A tyrosine midway along a β-strand is the landmark of this site on LptA, the lipopolysaccharide export system protein, here from a Gammaproteobacteria bacterium. The strand offers backbone hydrogen bonds, and the ring offers a surface for packing.

Target sequence: MKKLLLLMTLMLSTTSFSEDKLVSPDMPIDLVADSGSYDQLAGIAIYQGNVVLTQGVSTIWADKLSVFVKDNAAERVEATGYPVKFEYKGKEQPITGSGNRIVYHVKTEVITLSGNAVVRQGKDTVRGNQLTYNLRKEIVGGQRIKMTFLPKKK

Starting minibinder, 75 residues: MKVVAEKSKDRLRLRVEIKDDDGEVVAEAEVDLEKLTIHFNGVRRGGSFTADDFPQLMDTLLEKSKEDDVFVIEV

Computed backbone of the complex, before any changes:
């Protein structure tokens, strides 16, 4: 009887990153949308219209957000918009991104941002048709990637 | 936070209000007990969804609806 938080927690927090305790399963989840639905037989929750999802230091802005449930746990999250945006403030320099679609695969901990995708941290920018970010390994990949890094002071 | 539910007269649907700790309605929903669907209007709240995810919320609503025509779920 405690899985509603699990659905949102799996989207916003992973247990594979040992120093990411800024987001925890007990942190409040704030979800705003114009409407939504849940279909238990299909295993899909849908939020539509001016969607804002916030947990801890993570925020997603979208026109539509879907959560796909398998075996009573979130398996995949899809957010779409023109643009969809996200922000993660769990690091010294916030990570932000925009595109037309975000797909988060919970088990692999991979975020895919597509449709004029841009991810920024500080002055570093990664652009592409499709950008893939592995939350566990902090590795950026994708298709037709262009990266812009500014010189660091050391 | 409270989930307040009442069965329709045909007993095939639930009308649901989600209230915050101040008693304000932050969302309204209709549950189809035959199709196992929930539809929400005005999905807006601050604070915590610390109860169950939607699969478990649906299971709880189904179980409680067998017992009572009007019921409250505390979270």
């Amino acid at each position: 009887m405690k899985k509603l938080l699990l659905l949102m927690t799996l989207m916003l927090s992973t247990t594979s990153f040992s120093e990411d305790k800024l987001v925890s399963p007990d942190m409040p989840i704030d979800l705003v949308a114009d409407s939504g639905s849940y279909d238990q037989l299909a295993g899909i929750a849908i939020y539509q219209g001016n969607v804002v999802l916030t947990q801890g230091v993570s925020t997603i802005w979208a026109d539509k957000l879907s959560v796909f449930v398998k075996d009573n746990a979130a398996e995949r999250v899809e957010a779409t918009g023109y643009p969809v945006k996200f922000e993660y403030k769990g690091k010294e320099q916030p990570i932000t991104g925009s595109g037309n679609r975000i797909v988060y695969h919970v088990k692999t901990e991979v975020i895919t941002l597509s449709g004029n995708a841009v991810v920024r941290q500080g002055k570093d920018t990664v652009r592409g048709n499709q950008l893939t970010y592995n939350l566990r390994k902090e590795i950026v990949g994708g298709q037709r990637i262009k990266m812009t890094f500014l010189p660091k002071k050391k | 936070m409270k989930v307040v539910a009442e069965k329709s007269k045909d007993r095939l649907r639930l009308r649901v209000e989600i209230k915050d700790d101040d008693g304000e309605v932050v969302a309204e929903a209709e549950v189809d007990l035959e199709k196992l669907t929930i539809h929400f209007n005005g999905v807006r709240r601050g604070g915590s969804f610390t109860a169950d995810d939607f699969p478990q919320l649906m299971d709880t609503l189904l179980e409680k609806s067998k017992e009572d025509d009007v019921f409250v779920i505390e979270v």

The structures and binding effects described here, however plausible, are computed rather than measured.

The binder's fourth strand pairs with the target's strand, joining Leu36, Ile38 and Phe40 to the backbones of target Gln40, Tyr38 and Gly36. From the binder's first helix, Phe54, Pro55 and Met58 gather around target Tyr38, while Asp59 hydrogen-bonds to target Gln40. Residues below are the binder's unless marked as the target's.

The first step puts phenylalanine in place of Leu36, leucine in place of Gly47 and asparagine in place of Asp52. Predicted affinity decreases. Leu36 had rested against target Leu41, where a rigid ring may fit less well, but the variant cannot be placed reliably enough to tell.

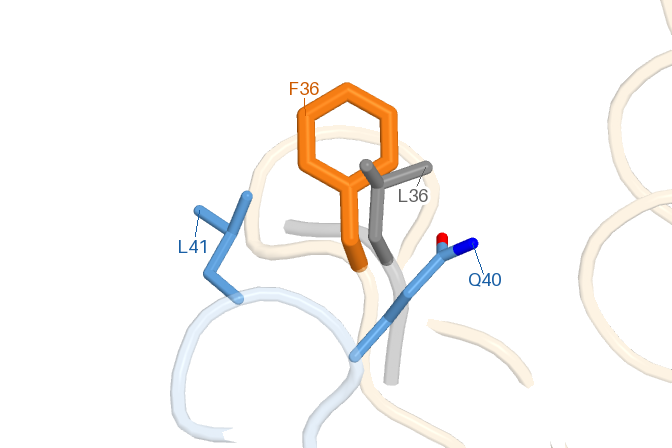
Phenylalanine in place of Leu36 near target Gln40 and Leu41, with the old side chain gray, the new orange and the target blue. Throughout, dashed lines are the polar contacts of just the one model drawn; some don't hold up in repeat predictions, and the text doesn't count them.

With tyrosine in place of Phe40, glutamine in place of Ala51 and lysine in place of Phe54, the design is predicted to bind far more weakly. No dependable pose emerges. Phe54 had covered target Tyr38, Ala45 and Tyr47, a largely nonpolar patch that probably suits a charge poorly.

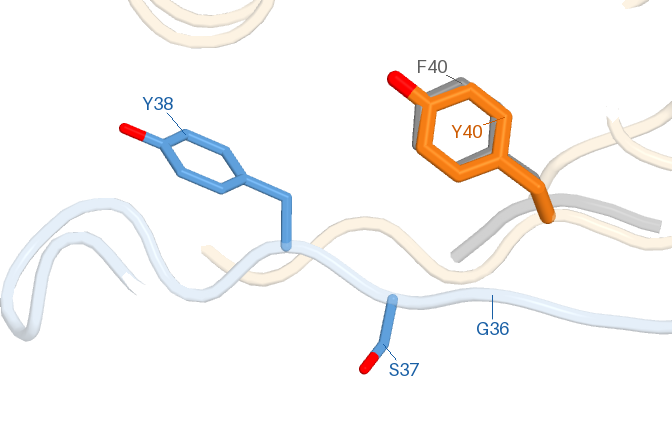
Tyrosine in place of Phe40, beside target Gly36, Ser37 and Tyr38.

Tryptophan in place of Phe54 and tyrosine in place of Met58 make a poorer predicted binder. Both helix positions had touched target Tyr38, so larger rings may crowd it, though the new arrangement is uncertain.

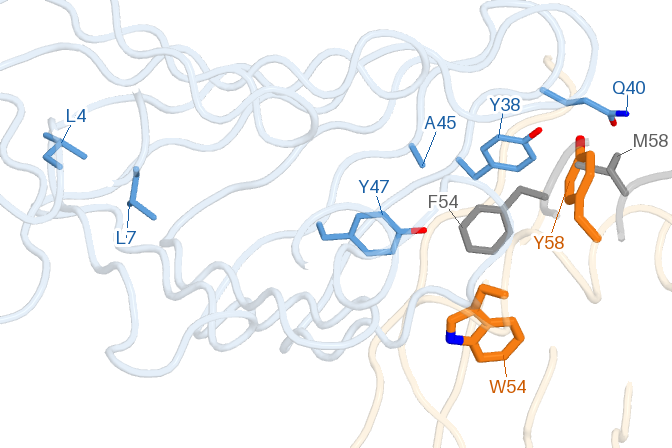
Tryptophan at 54 and tyrosine at 58, with target Tyr38, Gln40 and Tyr47.

Serine in place of Asn41, serine in place of Thr50 and arginine in place of Ala51 are expected to reduce affinity. These loop positions had little or no contact, so the interface does not explain why the pose becomes doubtful.

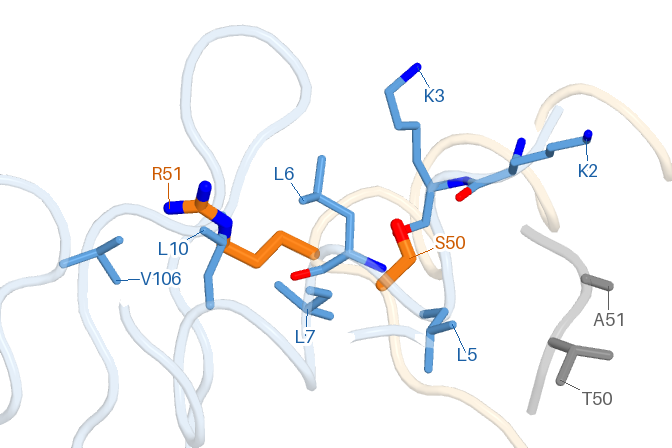
Serine at 50 and arginine at 51, overlaid on the earlier pose near target Lys2, Leu6 and Val106.

Next come arginine in place of Leu36, histidine in place of Phe40 and glutamate in place of Asp52. Predicted affinity increases greatly, and all three carry forward in the best design so far. Arg36 keeps the backbone pairing and the contact with target Leu41 while adding a hydrogen bond to target Gln40, as befits a nonpolar stem with a polar tip. His40 stays paired with target Gly36 but leaves target Ser37, and the longer Glu52 reaches target Leu4.

The binder also shifts. Ala51 meets target Tyr47, while Val43, Ser48 and Phe54 lose their holds on target Ala33, Pro28 and Tyr38, respectively. No single replacement can take the credit.

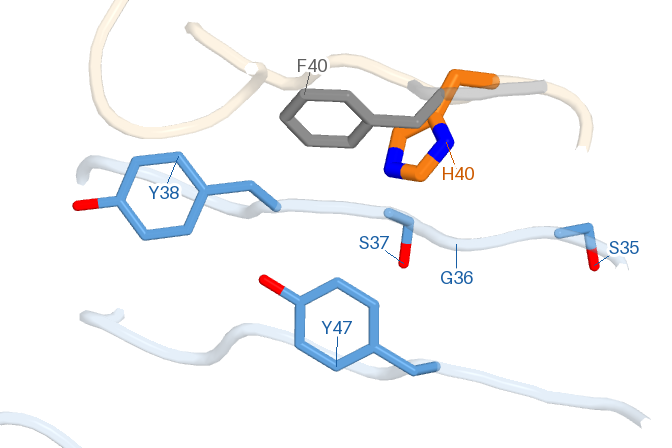
Histidine in place of Phe40, with target Gly36, Ser37 and Tyr47.

Tryptophan in place of Thr37 and methionine in place of Val43 are computed to be strongly unfavorable. On the pairing strand, Thr37 had sat against target Asp39. In the shifted pose, tryptophan only grazes target Ser37 and Tyr38, and methionine only brushes target Val32 and Ala33, so the added bulk apparently buys no packing.

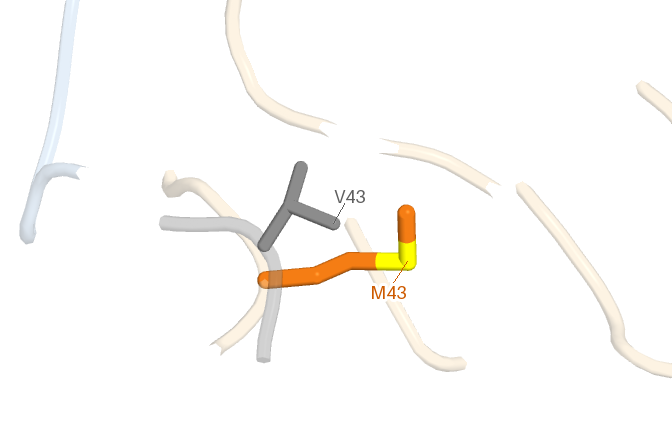
Methionine in place of Val43, with no target residue close enough to draw.

A much poorer predicted binder results from isoleucine in place of Ala27, threonine in place of His39 and serine in place of Phe54. Only His39 had a steady contact, with target Ser37, and the variant has no trustworthy placement. Losing the phenylalanine might weaken the binder's own packing.

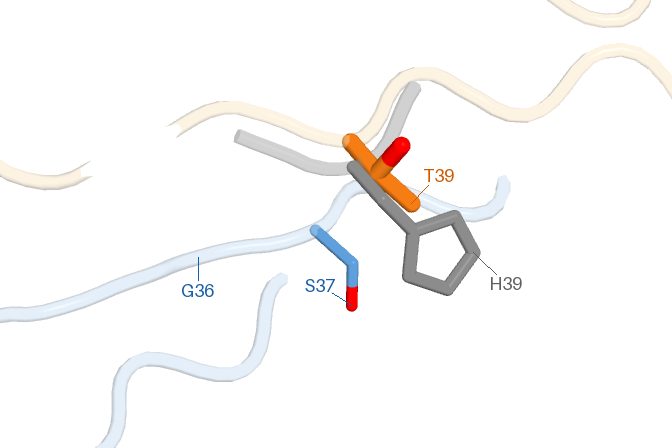
Threonine in place of His39, beside target Gly36 and Ser37.

With isoleucine in place of Val3, serine in place of Phe54 and isoleucine in place of Leu57, predicted affinity decreases sharply. Yet in the shifted pose Ser54 touches target Tyr38, Val43 regains target Leu31 and Ala33, and Pro55 meets target Asn72. The contacts do not account for the loss.

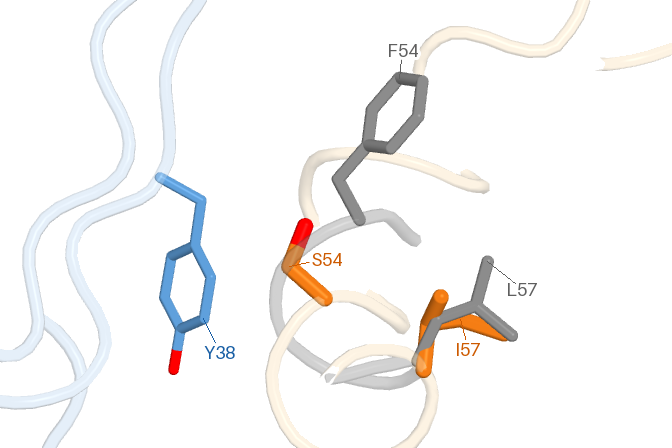
Serine at 54 and isoleucine at 57 with target Tyr38, the old binder overlaid on the new pose.

Glutamate in place of Asn41 and glutamine in place of Thr50 are expected to reduce affinity greatly. The original loop residues lay lightly against the target, Asn41 beside target Asp34. Repulsion between the two acids is possible, but there is no reliable pose to confirm it.

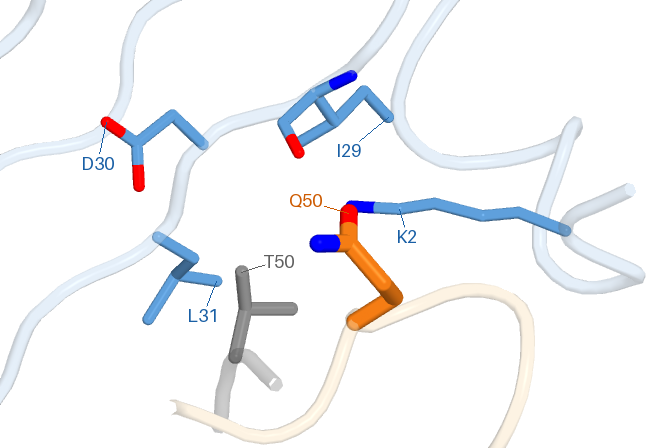
Glutamine in place of Thr50, overlaid on the earlier pose near target Ile29, Asp30 and Leu31.

Alanine in place of Thr50, glutamate in place of Asp53 and glycine in place of Pro55 give a design predicted to bind much more weakly. It sits differently on the target, and the proline's packing against target Tyr38 is gone. Glycine has no side chain to offer the ring and may also loosen the helix.

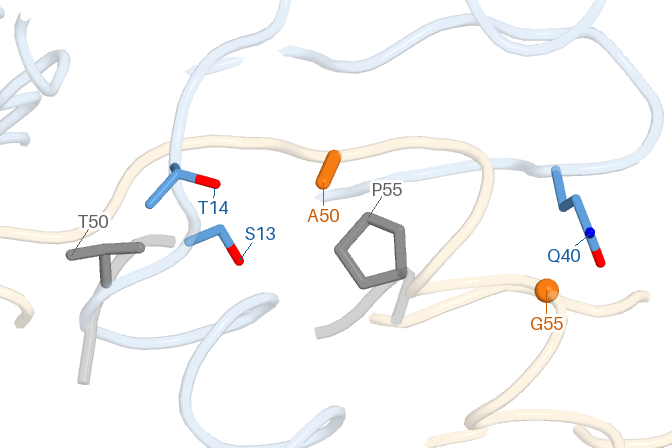
Alanine at 50 and glycine at 55 with target Ser13, Thr14 and Gln40, the old binder overlaid on the new pose.

The next step brings tyrosine in place of Arg36, isoleucine in place of Gln56 and glutamate in place of Leu62, and is computed to be very unfavorable. Tyr36 keeps the backbone pairing but loses the extra hydrogen bond to target Gln40 and the contact with target Leu41. Asp59 also releases that glutamine, and position 56 leaves target Lys2. New contacts with target Val67, Ala73 and Ala74 apparently do not compensate.

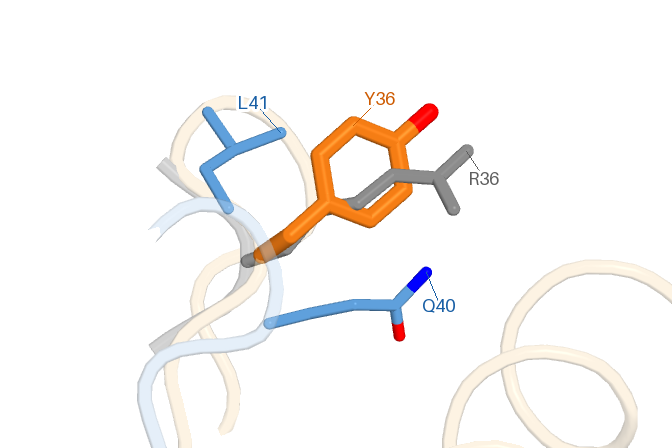
Tyrosine in place of Arg36, beside target Gln40 and Leu41.

With lysine in place of Arg36, lysine in place of Met58 and asparagine in place of Asp59, predicted affinity decreases steeply. All three original residues had engaged target Gln40, so disturbing that cluster may be why no convincing complex forms.

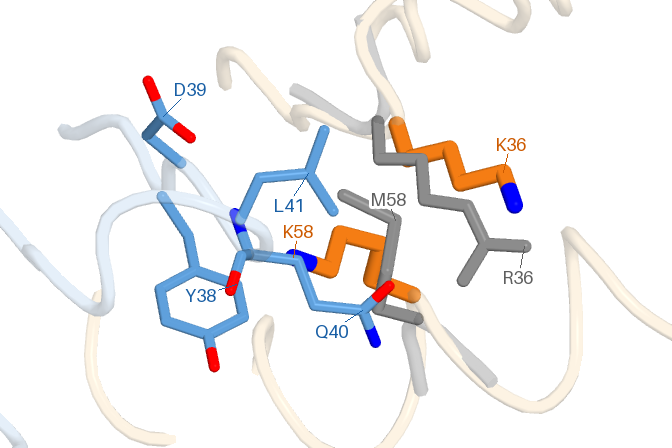
Lysines at 36 and 58, overlaid on the earlier pose near target Tyr38, Gln40 and Leu41.

Tyrosine in place of Lys2 and glutamine in place of Arg36 make a far poorer predicted binder. Position 2 stays off the interface. Gln36 still pairs with the strand and touches target Gln40 and Leu41, but lacks arginine's extra hydrogen bond, which suggests that bond matters. The binder also slides, taking Ala51 from target Tyr47 to target Val67.

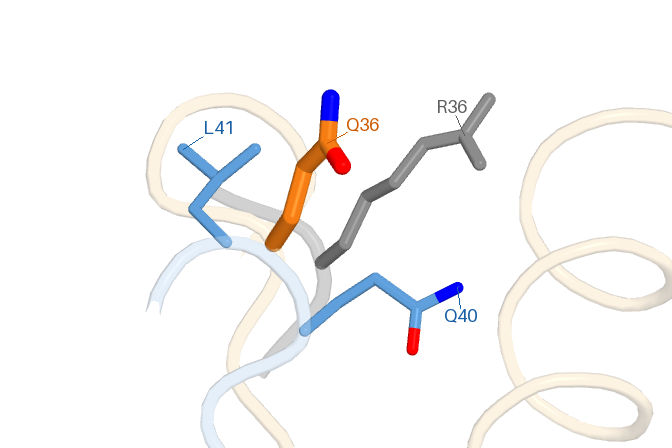
Glutamine in place of Arg36, beside target Gln40 and Leu41.

Lysine in place of Arg36, with glutamate in place of both Gln56 and Met58, is expected to reduce affinity severely. The pose is unresolved. Lysine keeps arginine's charge without its reach, and a carboxylate is probably a poor substitute for methionine against target Tyr38.

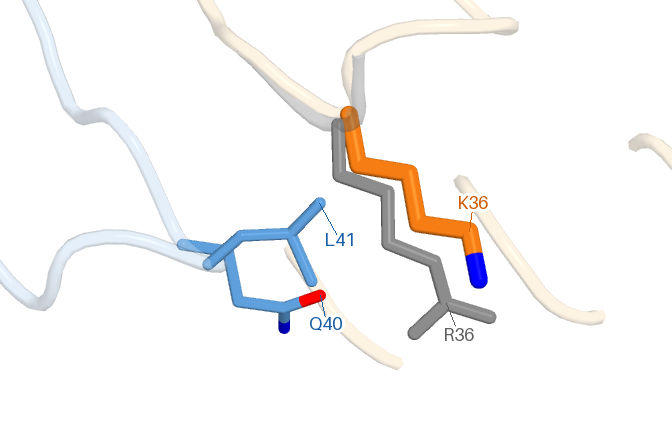
Lysine in place of Arg36, overlaid on the earlier pose near target Gln40 and Leu41.

Given leucine in place of Asn41 and isoleucine in place of Val43, the design is predicted to bind far more weakly. Both positions had only skimmed the target, and the variant's placement is unclear. They flank Gly42, which bonds to the backbone of target Asp34, so the loop's shape may be at stake.

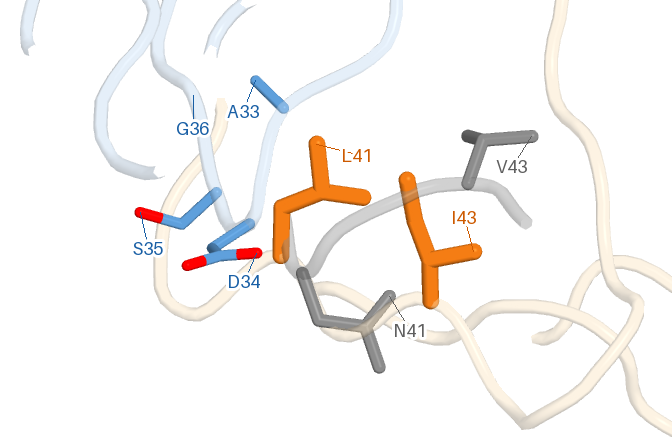
Leucine at 41 and isoleucine at 43, overlaid on the earlier pose along target Ala33 to Gly36.

With threonine in place of His39 and tyrosine in place of Gly47, the design is predicted to bind more tightly and becomes the best design so far. Thr39 keeps the contact with target Ser37, and its branched side chain suits a strand. The new tyrosine only brushes target Val32, but the pose shifts so that Phe49 and Ala51 form backbone hydrogen bonds with target Leu31 and Ile29. Ala51 now rests on that isoleucine instead of target Tyr47. The longer pairing plausibly explains the gain, though neither replacement is tested alone.

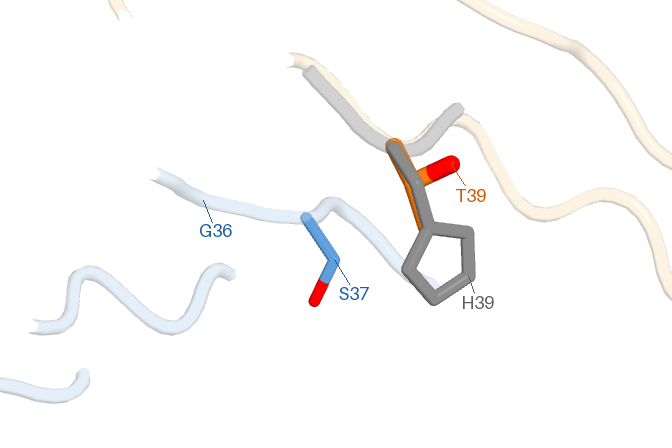
Threonine in place of His39, with target Gly36 and Ser37.

Arginine in place of Asp22 and alanine in place of Leu62 are computed to be highly unfavorable. Position 22 makes no steady contact, and Leu62 had only grazed target Gln40, so the effect may be indirect. As the binder moves, Gly42 loses its bond to target Asp34 and Pro55 leaves target Val69, though contacts form along target Pro28 to Asp30.

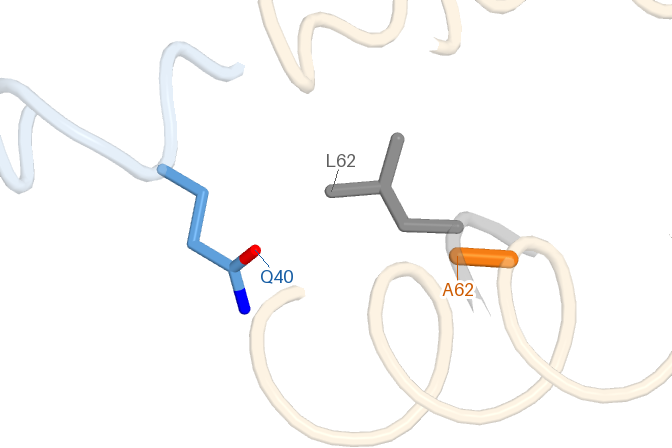
Alanine in place of Leu62, near target Gln40.

After asparagine in place of Phe49 and glutamate in place of Pro55, predicted affinity decreases greatly. No pose is well defined. Pro55 had nestled among target Tyr38, Val69 and Asn72, probably an awkward place for a charge, and the ring of Phe49 may have steadied the loop pairing with target Leu31.

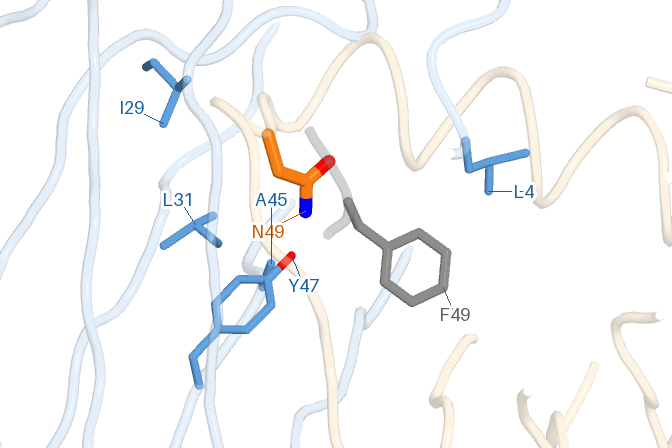
Asparagine in place of Phe49, overlaid on the earlier pose near target Ile29, Leu31 and Tyr47.

Glutamate in place of Asn41, serine in place of Phe54 and asparagine in place of Lys64 yield a much poorer predicted binder. It cannot be positioned with confidence. The original contacts were faint at most, so an acid near target Asp34 and lost packing within the binder are again only possible causes.

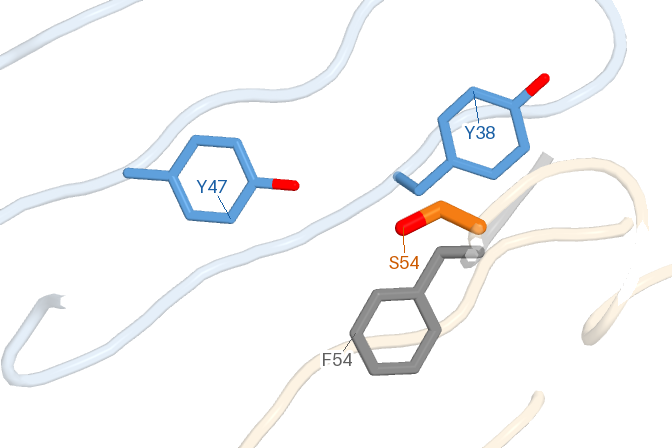
Serine in place of Phe54, near target Tyr38 and Tyr47.

The best design overall carries Arg36, Thr39, His40, Tyr47 and Glu52. It is predicted to bind far more tightly than the starting design, through a confidently modelled interface.

Final sequence: MKVVAEKSKDRLRLRVEIKDDDGEVVAEAEVDLEKRTITHNGVRRGYSFTAEDFPQLMDTLLEKSKEDDVFVIEV

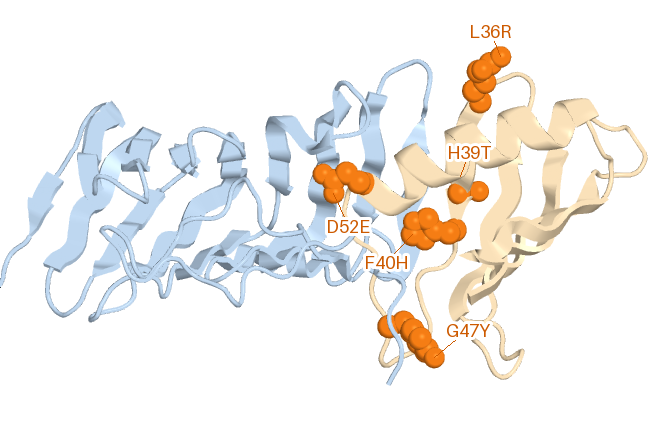
The final complex, with the target pale blue, the binder pale orange and side chains that differ from the start as orange spheres.

For this target, the predictions favor extended backbone pairing: binder positions 36, 38, 40 and 42 along target Gln40 to Asp34, continued by positions 49 and 51 against target Leu31 and Ile29. Along the strand, the favored combination has threonines at 37 and 39 and histidine at 40. Target Tyr38 is best served by nonpolar neighbors, namely Ile38, Pro55 and Met58. Target Gln40 is best served by hydrogen-bonding partners, a long arginine at 36 and aspartate at 59.

Because the replacements come in groups, the cautions are inferences. The predictions disfavor charges at 54, 55 or 58, extra bulk at 37 or 43, and giving up Arg36, Asn41 or Phe54, even though the last two hardly touch the target in the final pose.